# A minibinder at the surface of a type 1 fimbrial protein

The starting design is an 82-residue minibinder that lays its fourth strand alongside a strand of its target, a type 1 fimbrial protein from Morganellaceae. Its second helix, a loop and its first strand cover the neighbouring surface. All structures and outcomes here are computed rather than measured, with each effect drawn from a comparison of predicted interfaces.

Target sequence: MKDFTIKLIDCPVDTTVAVRFGGTRDASDRDILAIDQVSGGATNVGIALFEKDAVSQIKLYDDSQDVQITGTEINLDYVARYKATDAATPGPANGSAVYSIQYK

Starting binder sequence: SSESLEFLKRLLEILKEKAEKGEKITLFERRISDEDDVDKRRYKVTIRVGNEVYEFEIDQDELERLYSELAPYGNVNALKFN

Co-folded model of the target and the binder:
């Protein structure tokens, strides 16, 4: 489990935002992020993303919860967790995602 | 189509070159399809780099490729998990 933060600056005043996470989807669980495919890498594992509560899953390509911005800067806090899709094997389990800010 | 693939390939070459030169790349996507199935979604993508703006429509597979190619660069709106 790993906490991470997206910091938004120069935000429009009184804006509602959500985040959409994207990347290569896991072959077995299409809601989670695939890890990089490298020689000797872990198998049957992906990266699941959550709201700050670490319980409410954010599916790839779906919006996170809305957040109301009242200033020009805000921190958006999330959680990443490894998730086994079958009997996982050990090894490197790095991944990367791109995020898109949805201004409402 | 082969024309869509060639466009994306050329665009990626441009974006990677600019990213390697330290230019900030901002990517925004808007879903333009009303599909529940992610595999059938289409997007209008806006990419800002320097004073240039690229805007185009792509499907889900093309968006995933775009993300995978750009995510390694630290000057893109990307996250890395180790």
């Amino acid at each position: 489990m790993k906490d991470f933060t997206i910091k938004l600056i120069d935000c429009p005043v009184d804006t509602t935002v959500a985040v959409r996470f994207g990347g290569t989807r896991d072959a077995s669980d299409r809601d989670i992020l695939a890890i990089d495919q490298v020689s000797g890498g872990a198998t049957n594992v992906g990266i699941a993303l959550f709201e700050k509560d670490a319980v409410s899953q954010i599916k790839l390509y779906d919006d996170s919860q809305d957040v109301q911005i009242t200033g020009t800067e805000i921190n958006l806090d999330y959680v990443a967790r490894y998730k086994a899709t079958d009997a996982a094997t050990p090894g490197p389990a790095n991944g990367s995602a791109v995020y898109s800010i949805q201004y409402k | 189509s082969s024309e869509s693939l060639e466009f994306l390939k050329r665009l990626l070459e441009i974006l990677k070159e600019k990213a390697e030169k330290g230019e900030k790349i901002t990517l925004f996507e808007r879903r333009i399809s009303d599909e529940d199935d992610v595999d059938k979604r289409r997007y209008k993508v806006t990419i800002r780099v320097g004073n240039e703006v690229y805007e185009f429509e792509i499907d889900q597979d093309e968006l995933e490729r775009l993300y995978s190619e750009l995510a390694p660069y630290g000057n893109v709106n990307a996250l890395k998990f180790n």

Binder N77, L79 and F81 form backbone hydrogen bonds with target Y99, A97 and G95, respectively. Binder V38, Q60, L63, E64 and Y67 gather around target Y61. Salt bridges join binder D39 and E64 to target R25, binder E29 to target R20, and binder R41 to target D62.

Each variant is made from, and compared with, the best design so far, called the incumbent.

## Binder strand 4 and helix 2

After L79P, is the binder predicted to attach to the target better than before?

Result: No, it is predicted to attach far less well. In strand 4, leucine rests against target F4, I6, F21 and Y99. Proline keeps a backbone hydrogen bond with target A97 but loses I6 and F21, and binder E29 and N77 each give up a hydrogen bond. Its constrained ring and missing amide hydrogen probably suit a paired strand poorly.

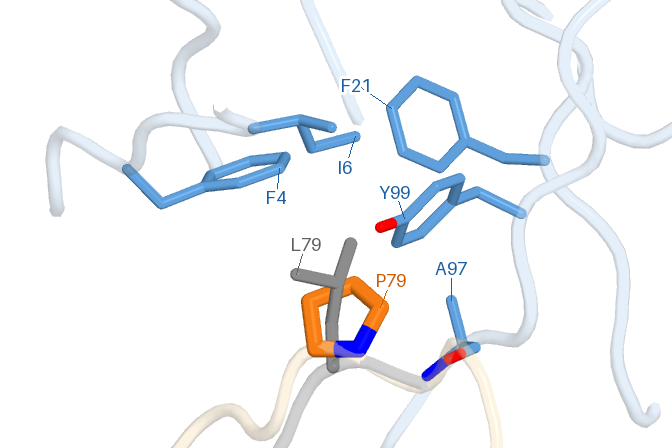
L79P beside target F4, I6, F21, A97 and Y99, with the old side chain gray, the new one orange and target residues blue. Dashes in these pictures mark polar contacts in a single prediction; only those that persist from model to model count as bonds in the text.

Does Y67W make the modelled binder–target association less stable?

Result: Yes, the modelled association becomes less stable. The tyrosine in helix 2 lies across target G22, G23, Y61 and V98. Tryptophan loses G23, while hydrogen bonds from binder E29 to target S100 and from binder N77 to target Y99 also drop away. The larger ring may fit this glycine-lined surface less neatly.

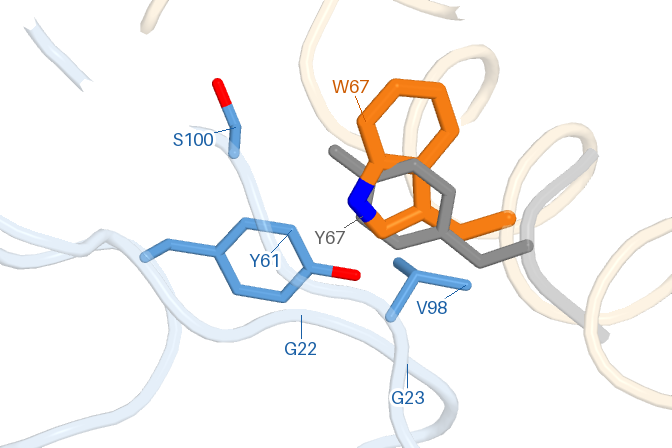
Y67W with target G22, G23, Y61 and V98.

Is F81H expected to favour or disfavour binding to the target?

Result: It strongly disfavours predicted binding. This strand 4 phenylalanine nestles among target F4, L33, I47, A80 and G95. Histidine retains the backbone bond to G95 and still meets I47 and A80, but trades F4 and L33 for target K2 and Y82. A smaller, polar ring is probably a poor match for such a hydrophobic pocket.

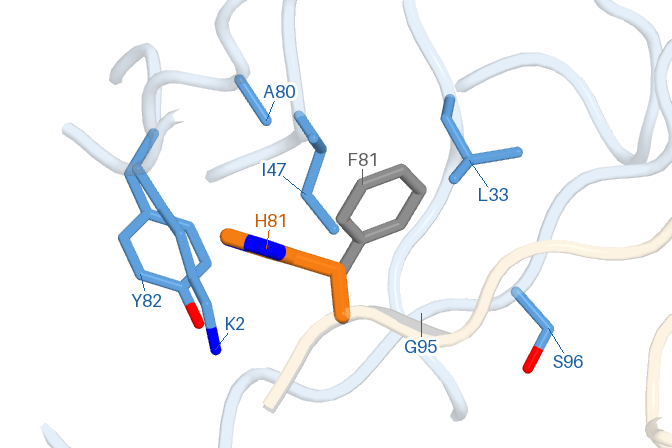
F81H among target K2, L33, I47, A80, Y82 and G95.

In predicted terms, is Y67F affinity-enhancing, affinity-reducing or neutral?

Result: Affinity-reducing, by prediction. Phenylalanine keeps the tyrosine's contacts with target G22, Y61 and V98 but, like tryptophan, loses G23. Binder A71 gains contact with target A97, while binder V38 leaves target R25 and binder E29 loses its backbone bond to target S100. Only a hydroxyl is removed, which suggests that it helps seat the ring.

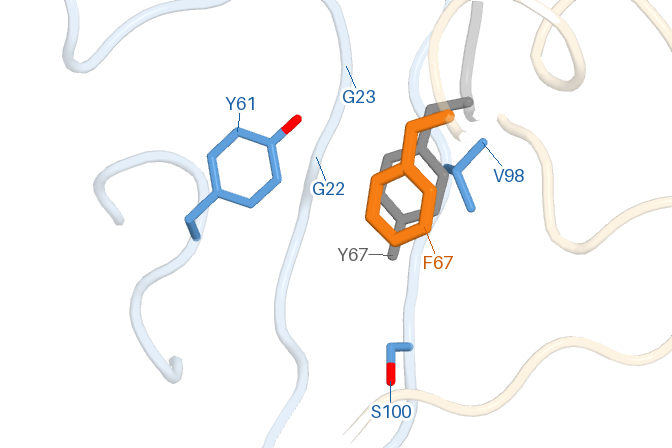
Y67F with target G22, G23, Y61 and V98.

What's the likely effect of A78I?

Result: Likely a large loss in predicted binding. The strand 4 alanine only grazes target A97, V98 and Y99. With isoleucine, the binder cannot be placed reliably, so there are no new contacts to interpret. One possibility is that a bulky, branched side chain has too little room here.

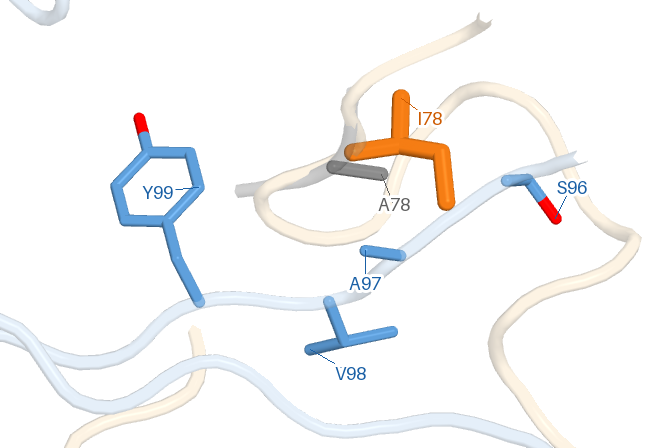
A78I near target S96, A97, V98 and Y99.

Would you expect the binder to attach better after E64K?

Result: No, it is predicted to attach much less well. The glutamate in helix 2 touches target Y61 and forms a salt bridge with target R25. The lysine variant yields no trustworthy arrangement of the complex. Reversing the charge plausibly turns attraction to R25 into repulsion.

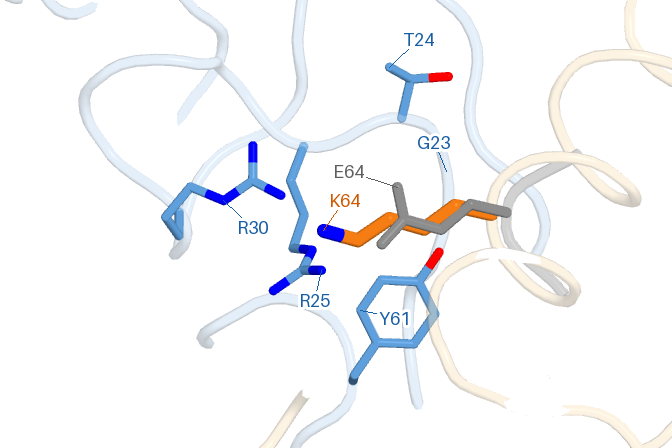
E64K, with the variant laid onto the earlier design's pose, near target R25, R30 and Y61.

Does L79F make the computed association less stable?

Result: No, the computed association becomes more stable, and this variant replaces the starting design as the incumbent. Phenylalanine preserves leucine's contacts with target F4, I6 and Y99 and the backbone bond to A97, exchanging target F21 for T5. Binder A78 now settles against target V98, although binder F81 loses its packing against target G95. The gain may reflect a better seating of the strand with its hydrophobic character intact.

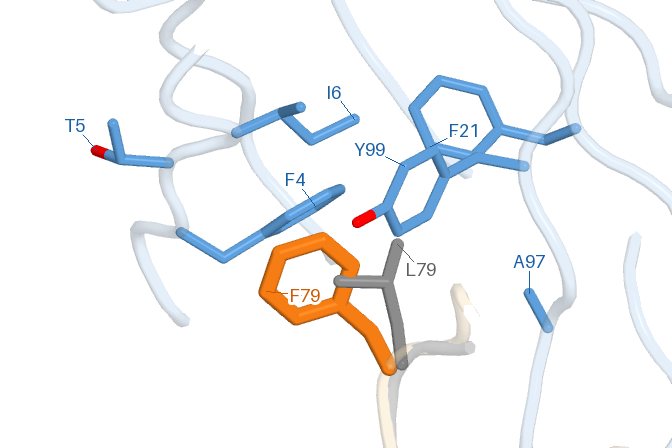
L79F beside target F4, T5, I6, F21 and Y99.

## Around target R25 and Y99

Does D39A favour or disfavour binding in the prediction?

Result: It heavily disfavours predicted binding. The loop aspartate forms a salt bridge with target R25, whereas alanine finds no lasting partner. Binder V38, R41 and Q60 also lose contacts with target Y61, and new contacts from binder F28 and E29 do not compensate. The salt bridge may hold this whole region in position.

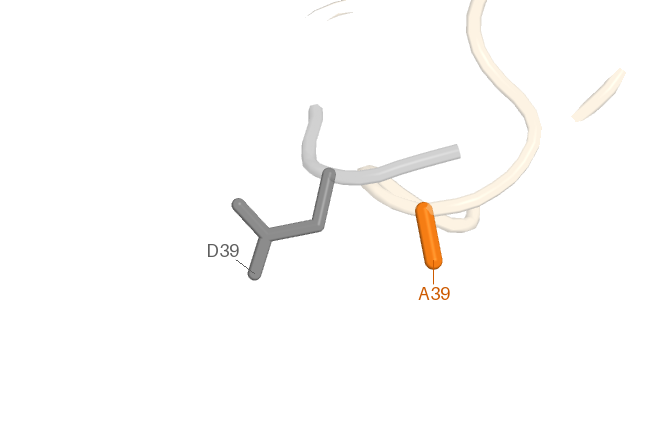
D39A, with the old binder laid onto the new pose and no target residue close enough to be drawn.

How would you classify E64I: predicted to enhance affinity, reduce it or be neutral?

Result: Predicted to reduce affinity sharply. Isoleucine still touches target R25 and Y61, but the glutamate's salt bridge to R25 disappears, as does the one from binder D39. Together with E64K, this suggests that position 64 needs negative charge and that packing alone is insufficient.

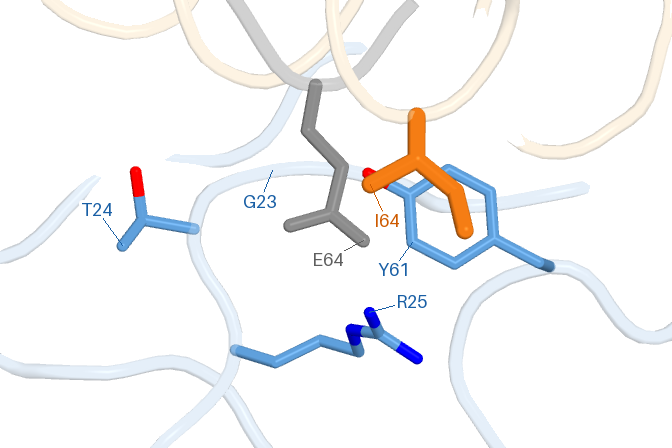
E64I near target G23, T24, R25 and Y61.

What is N77H likely to do?

Result: A large loss in binding is predicted. In the loop before strand 4, asparagine lies against target Y99, pairs with it backbone to backbone, and hydrogen-bonds to its backbone through the side chain. Histidine loses that side-chain bond, and binder A71 parts from target S96. The ring probably cannot reproduce the amide's bonding geometry.

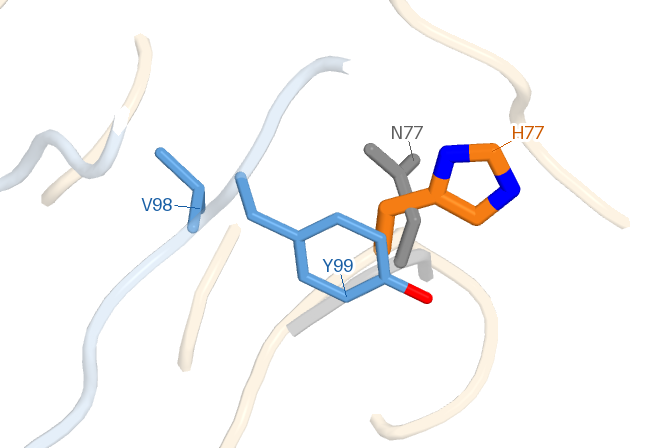
N77H beside target V98 and Y99.

With S68T, does the modelled binder attach better than before?

Result: No, it is predicted to attach about as before, so the incumbent keeps serine. This helix 2 residue only brushes target T24, while threonine hydrogen-bonds to it, and binder E64 gains a bond to the backbone of target R25. The added bonds bring no clear benefit, perhaps because they merely replace bonds to water.

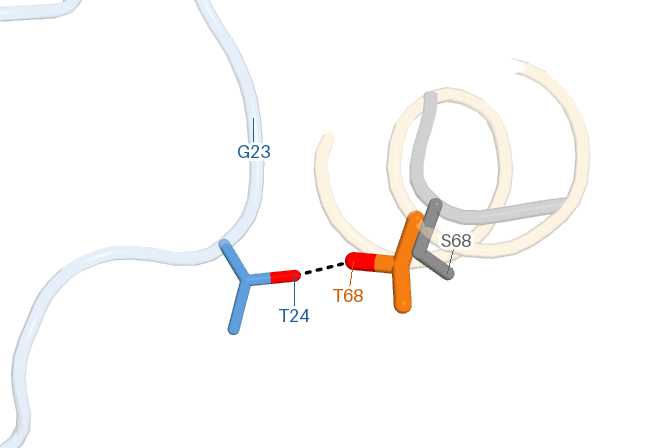
S68T next to target G23 and T24.

Is V38D expected to make the association less stable?

Result: Yes, the predicted association becomes far less stable. The loop valine leans against target R25 and Y61. Aspartate forms a salt bridge with R25 instead, but binder D39 loses its own, binder Q60 leaves target Y61, and binder R31 approaches the like-charged target R20. The new acid appears to displace an existing partner while sacrificing useful packing.

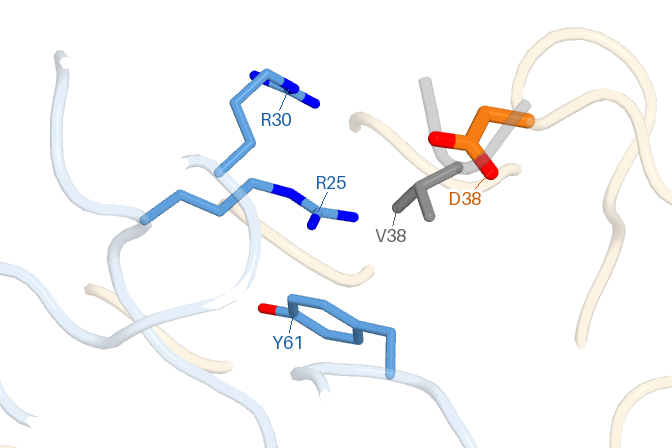
V38D near target R25, R30 and Y61.

## The target's strand face and neighbouring loops

Would E29F favour or disfavour computed binding?

Result: It strongly disfavours computed binding. In strand 1, glutamate forms a salt bridge with target R20 and backbone hydrogen bonds to target S100 and Q102. Phenylalanine keeps those hydrogen bonds and spreads across target R20, Y61, V98 and S100. Broader packing apparently cannot replace the charge pair.

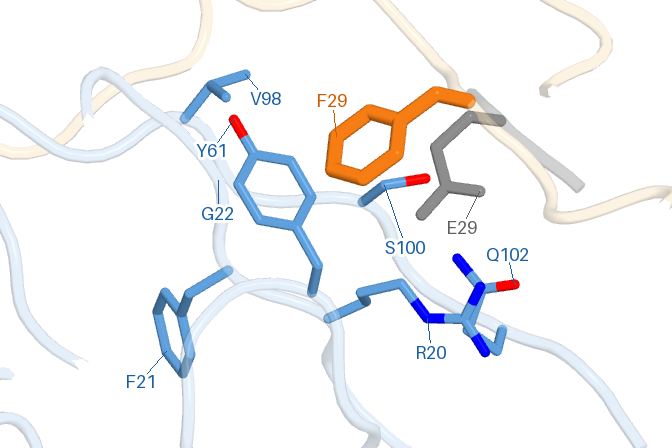
E29F with target R20, Y61, V98, S100 and Q102.

Is the A78V variant predicted to be affinity-enhancing, affinity-reducing or neutral?

Result: Markedly affinity-reducing in the prediction. Valine touches target V98 just as the incumbent's alanine does, and binder E29 loses its backbone bond to target S100. These contacts hardly explain so large a drop. Since isoleucine also fares badly here, extra bulk or branching is a plausible cause.

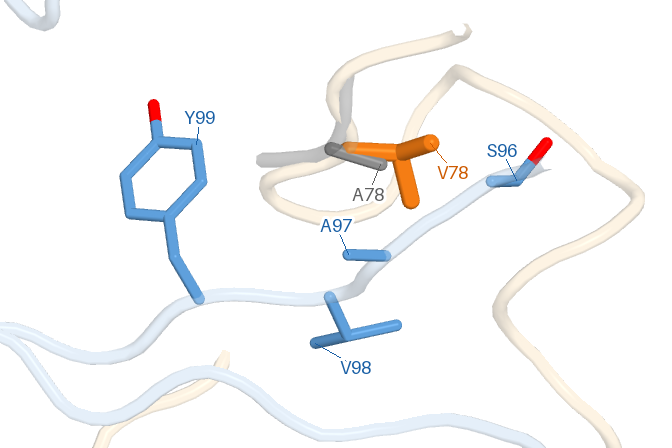
A78V near target S96, A97, V98 and Y99.

What effect would you expect from F79I?

Result: Likely a gain in predicted binding, and this variant becomes the incumbent. Isoleucine keeps target F4 and Y99 and the backbone bond to A97, while giving up the phenylalanine's contacts with target T5 and I6. Binder F81 regains its packing against target G95. Isoleucine's preference for strand conformations may matter more here than a longer reach.

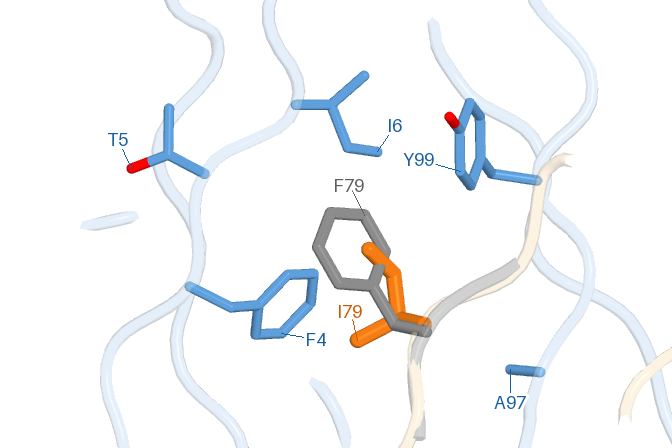
F79I beside target F4, T5, I6, A97 and Y99.

After A71M, is the binder expected to attach better?

Result: No, it is predicted to attach less well. The helix 2 alanine sits against target S96, and methionine extends to V98 as well. However, binder E64 loses packing against target R25, binder Y67 leaves target G23, and binder N77 loses its side-chain bond to target Y99. The longer side chain may nudge the helix out of place.

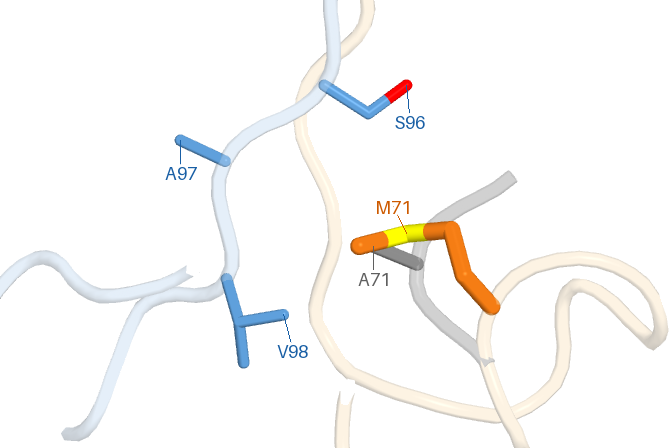
A71M near target S96, A97 and V98.

Does F28L destabilise the modelled association?

Result: No, modelled stability is about the same, and the mutation is not carried forward. Phenylalanine and leucine alike only skim target S100 and I101 from strand 1. This side chain probably contributes little to the interface.

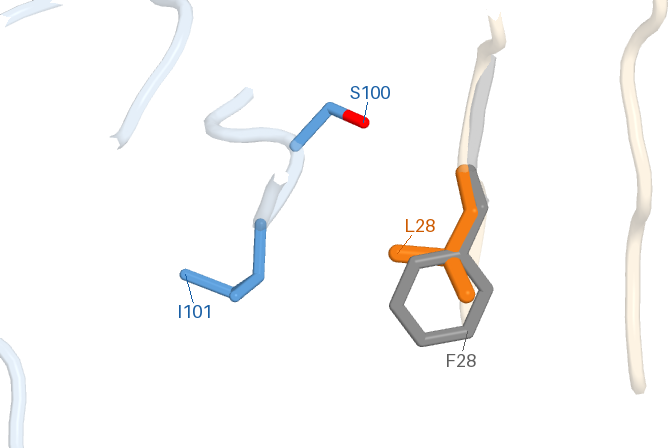
F28L next to target S100 and I101.

Is Q60R predicted to favour or disfavour binding?

Result: It is predicted to disfavour binding greatly. The helix 2 glutamine rests against target Y61. Arginine gives up that contact and comes close to target R25 and R30, while binder V38 loses its hold on target R25 and Y61. Repulsion between positive charges is the likely explanation.

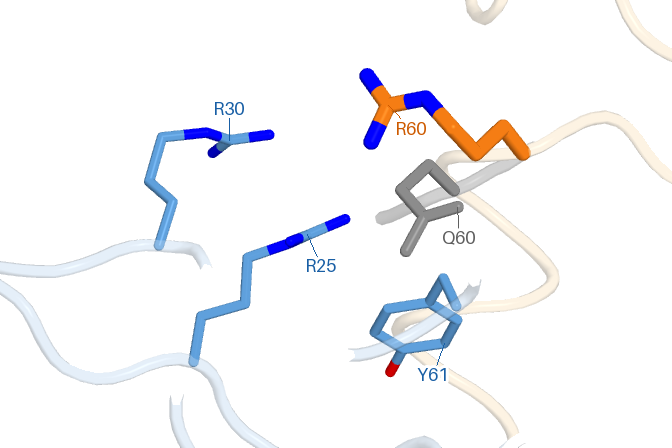
Q60R near target R25, R30 and Y61.

## The interface as a whole

The best design overall differs from the start only by L79I, reached through L79F and then F79I. It is predicted to bind far better than the starting design, and its interface is modelled with confidence.

Final binder sequence: SSESLEFLKRLLEILKEKAEKGEKITLFERRISDEDDVDKRRYKVTIRVGNEVYEFEIDQDELERLYSELAPYGNVNAIKFN

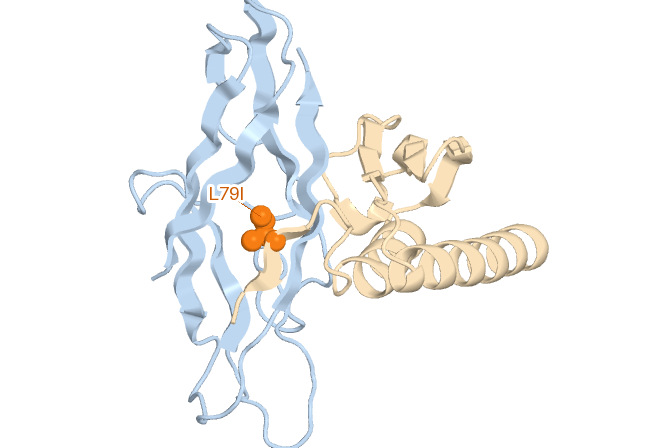
The final complex, with the target pale blue, the binder pale orange and the side chain changed by L79I shown as orange spheres.

The predictions favour a binder strand that pairs with target G95, A97 and Y99 and presents hydrophobic side chains toward target F4. At binder position 79, isoleucine does best, followed by phenylalanine and then leucine, with proline far behind. Binder F81 suits the pocket lined by target L33, I47, L49 and A80 much better than histidine does, and binder N77 supplies an amide that bonds to the target backbone.

They also favour acids facing the target's arginines: binder E29 for target R20, and binder D39 and E64 for target R25. Around target Y61, the preferred binder residues are a nonpolar V38, a neutral Q60 and Y67 with its hydroxyl.

The changes to avoid, according to the predictions, are removing those acids, adding a competing acid at binder position 38, placing positive charge at 60 or 64, and enlarging the alanines at 71 and 78. Binder positions 28 and 68 tolerate the conservative mutations tried. Across the interface, a new contact seems worth little if it costs an established salt bridge.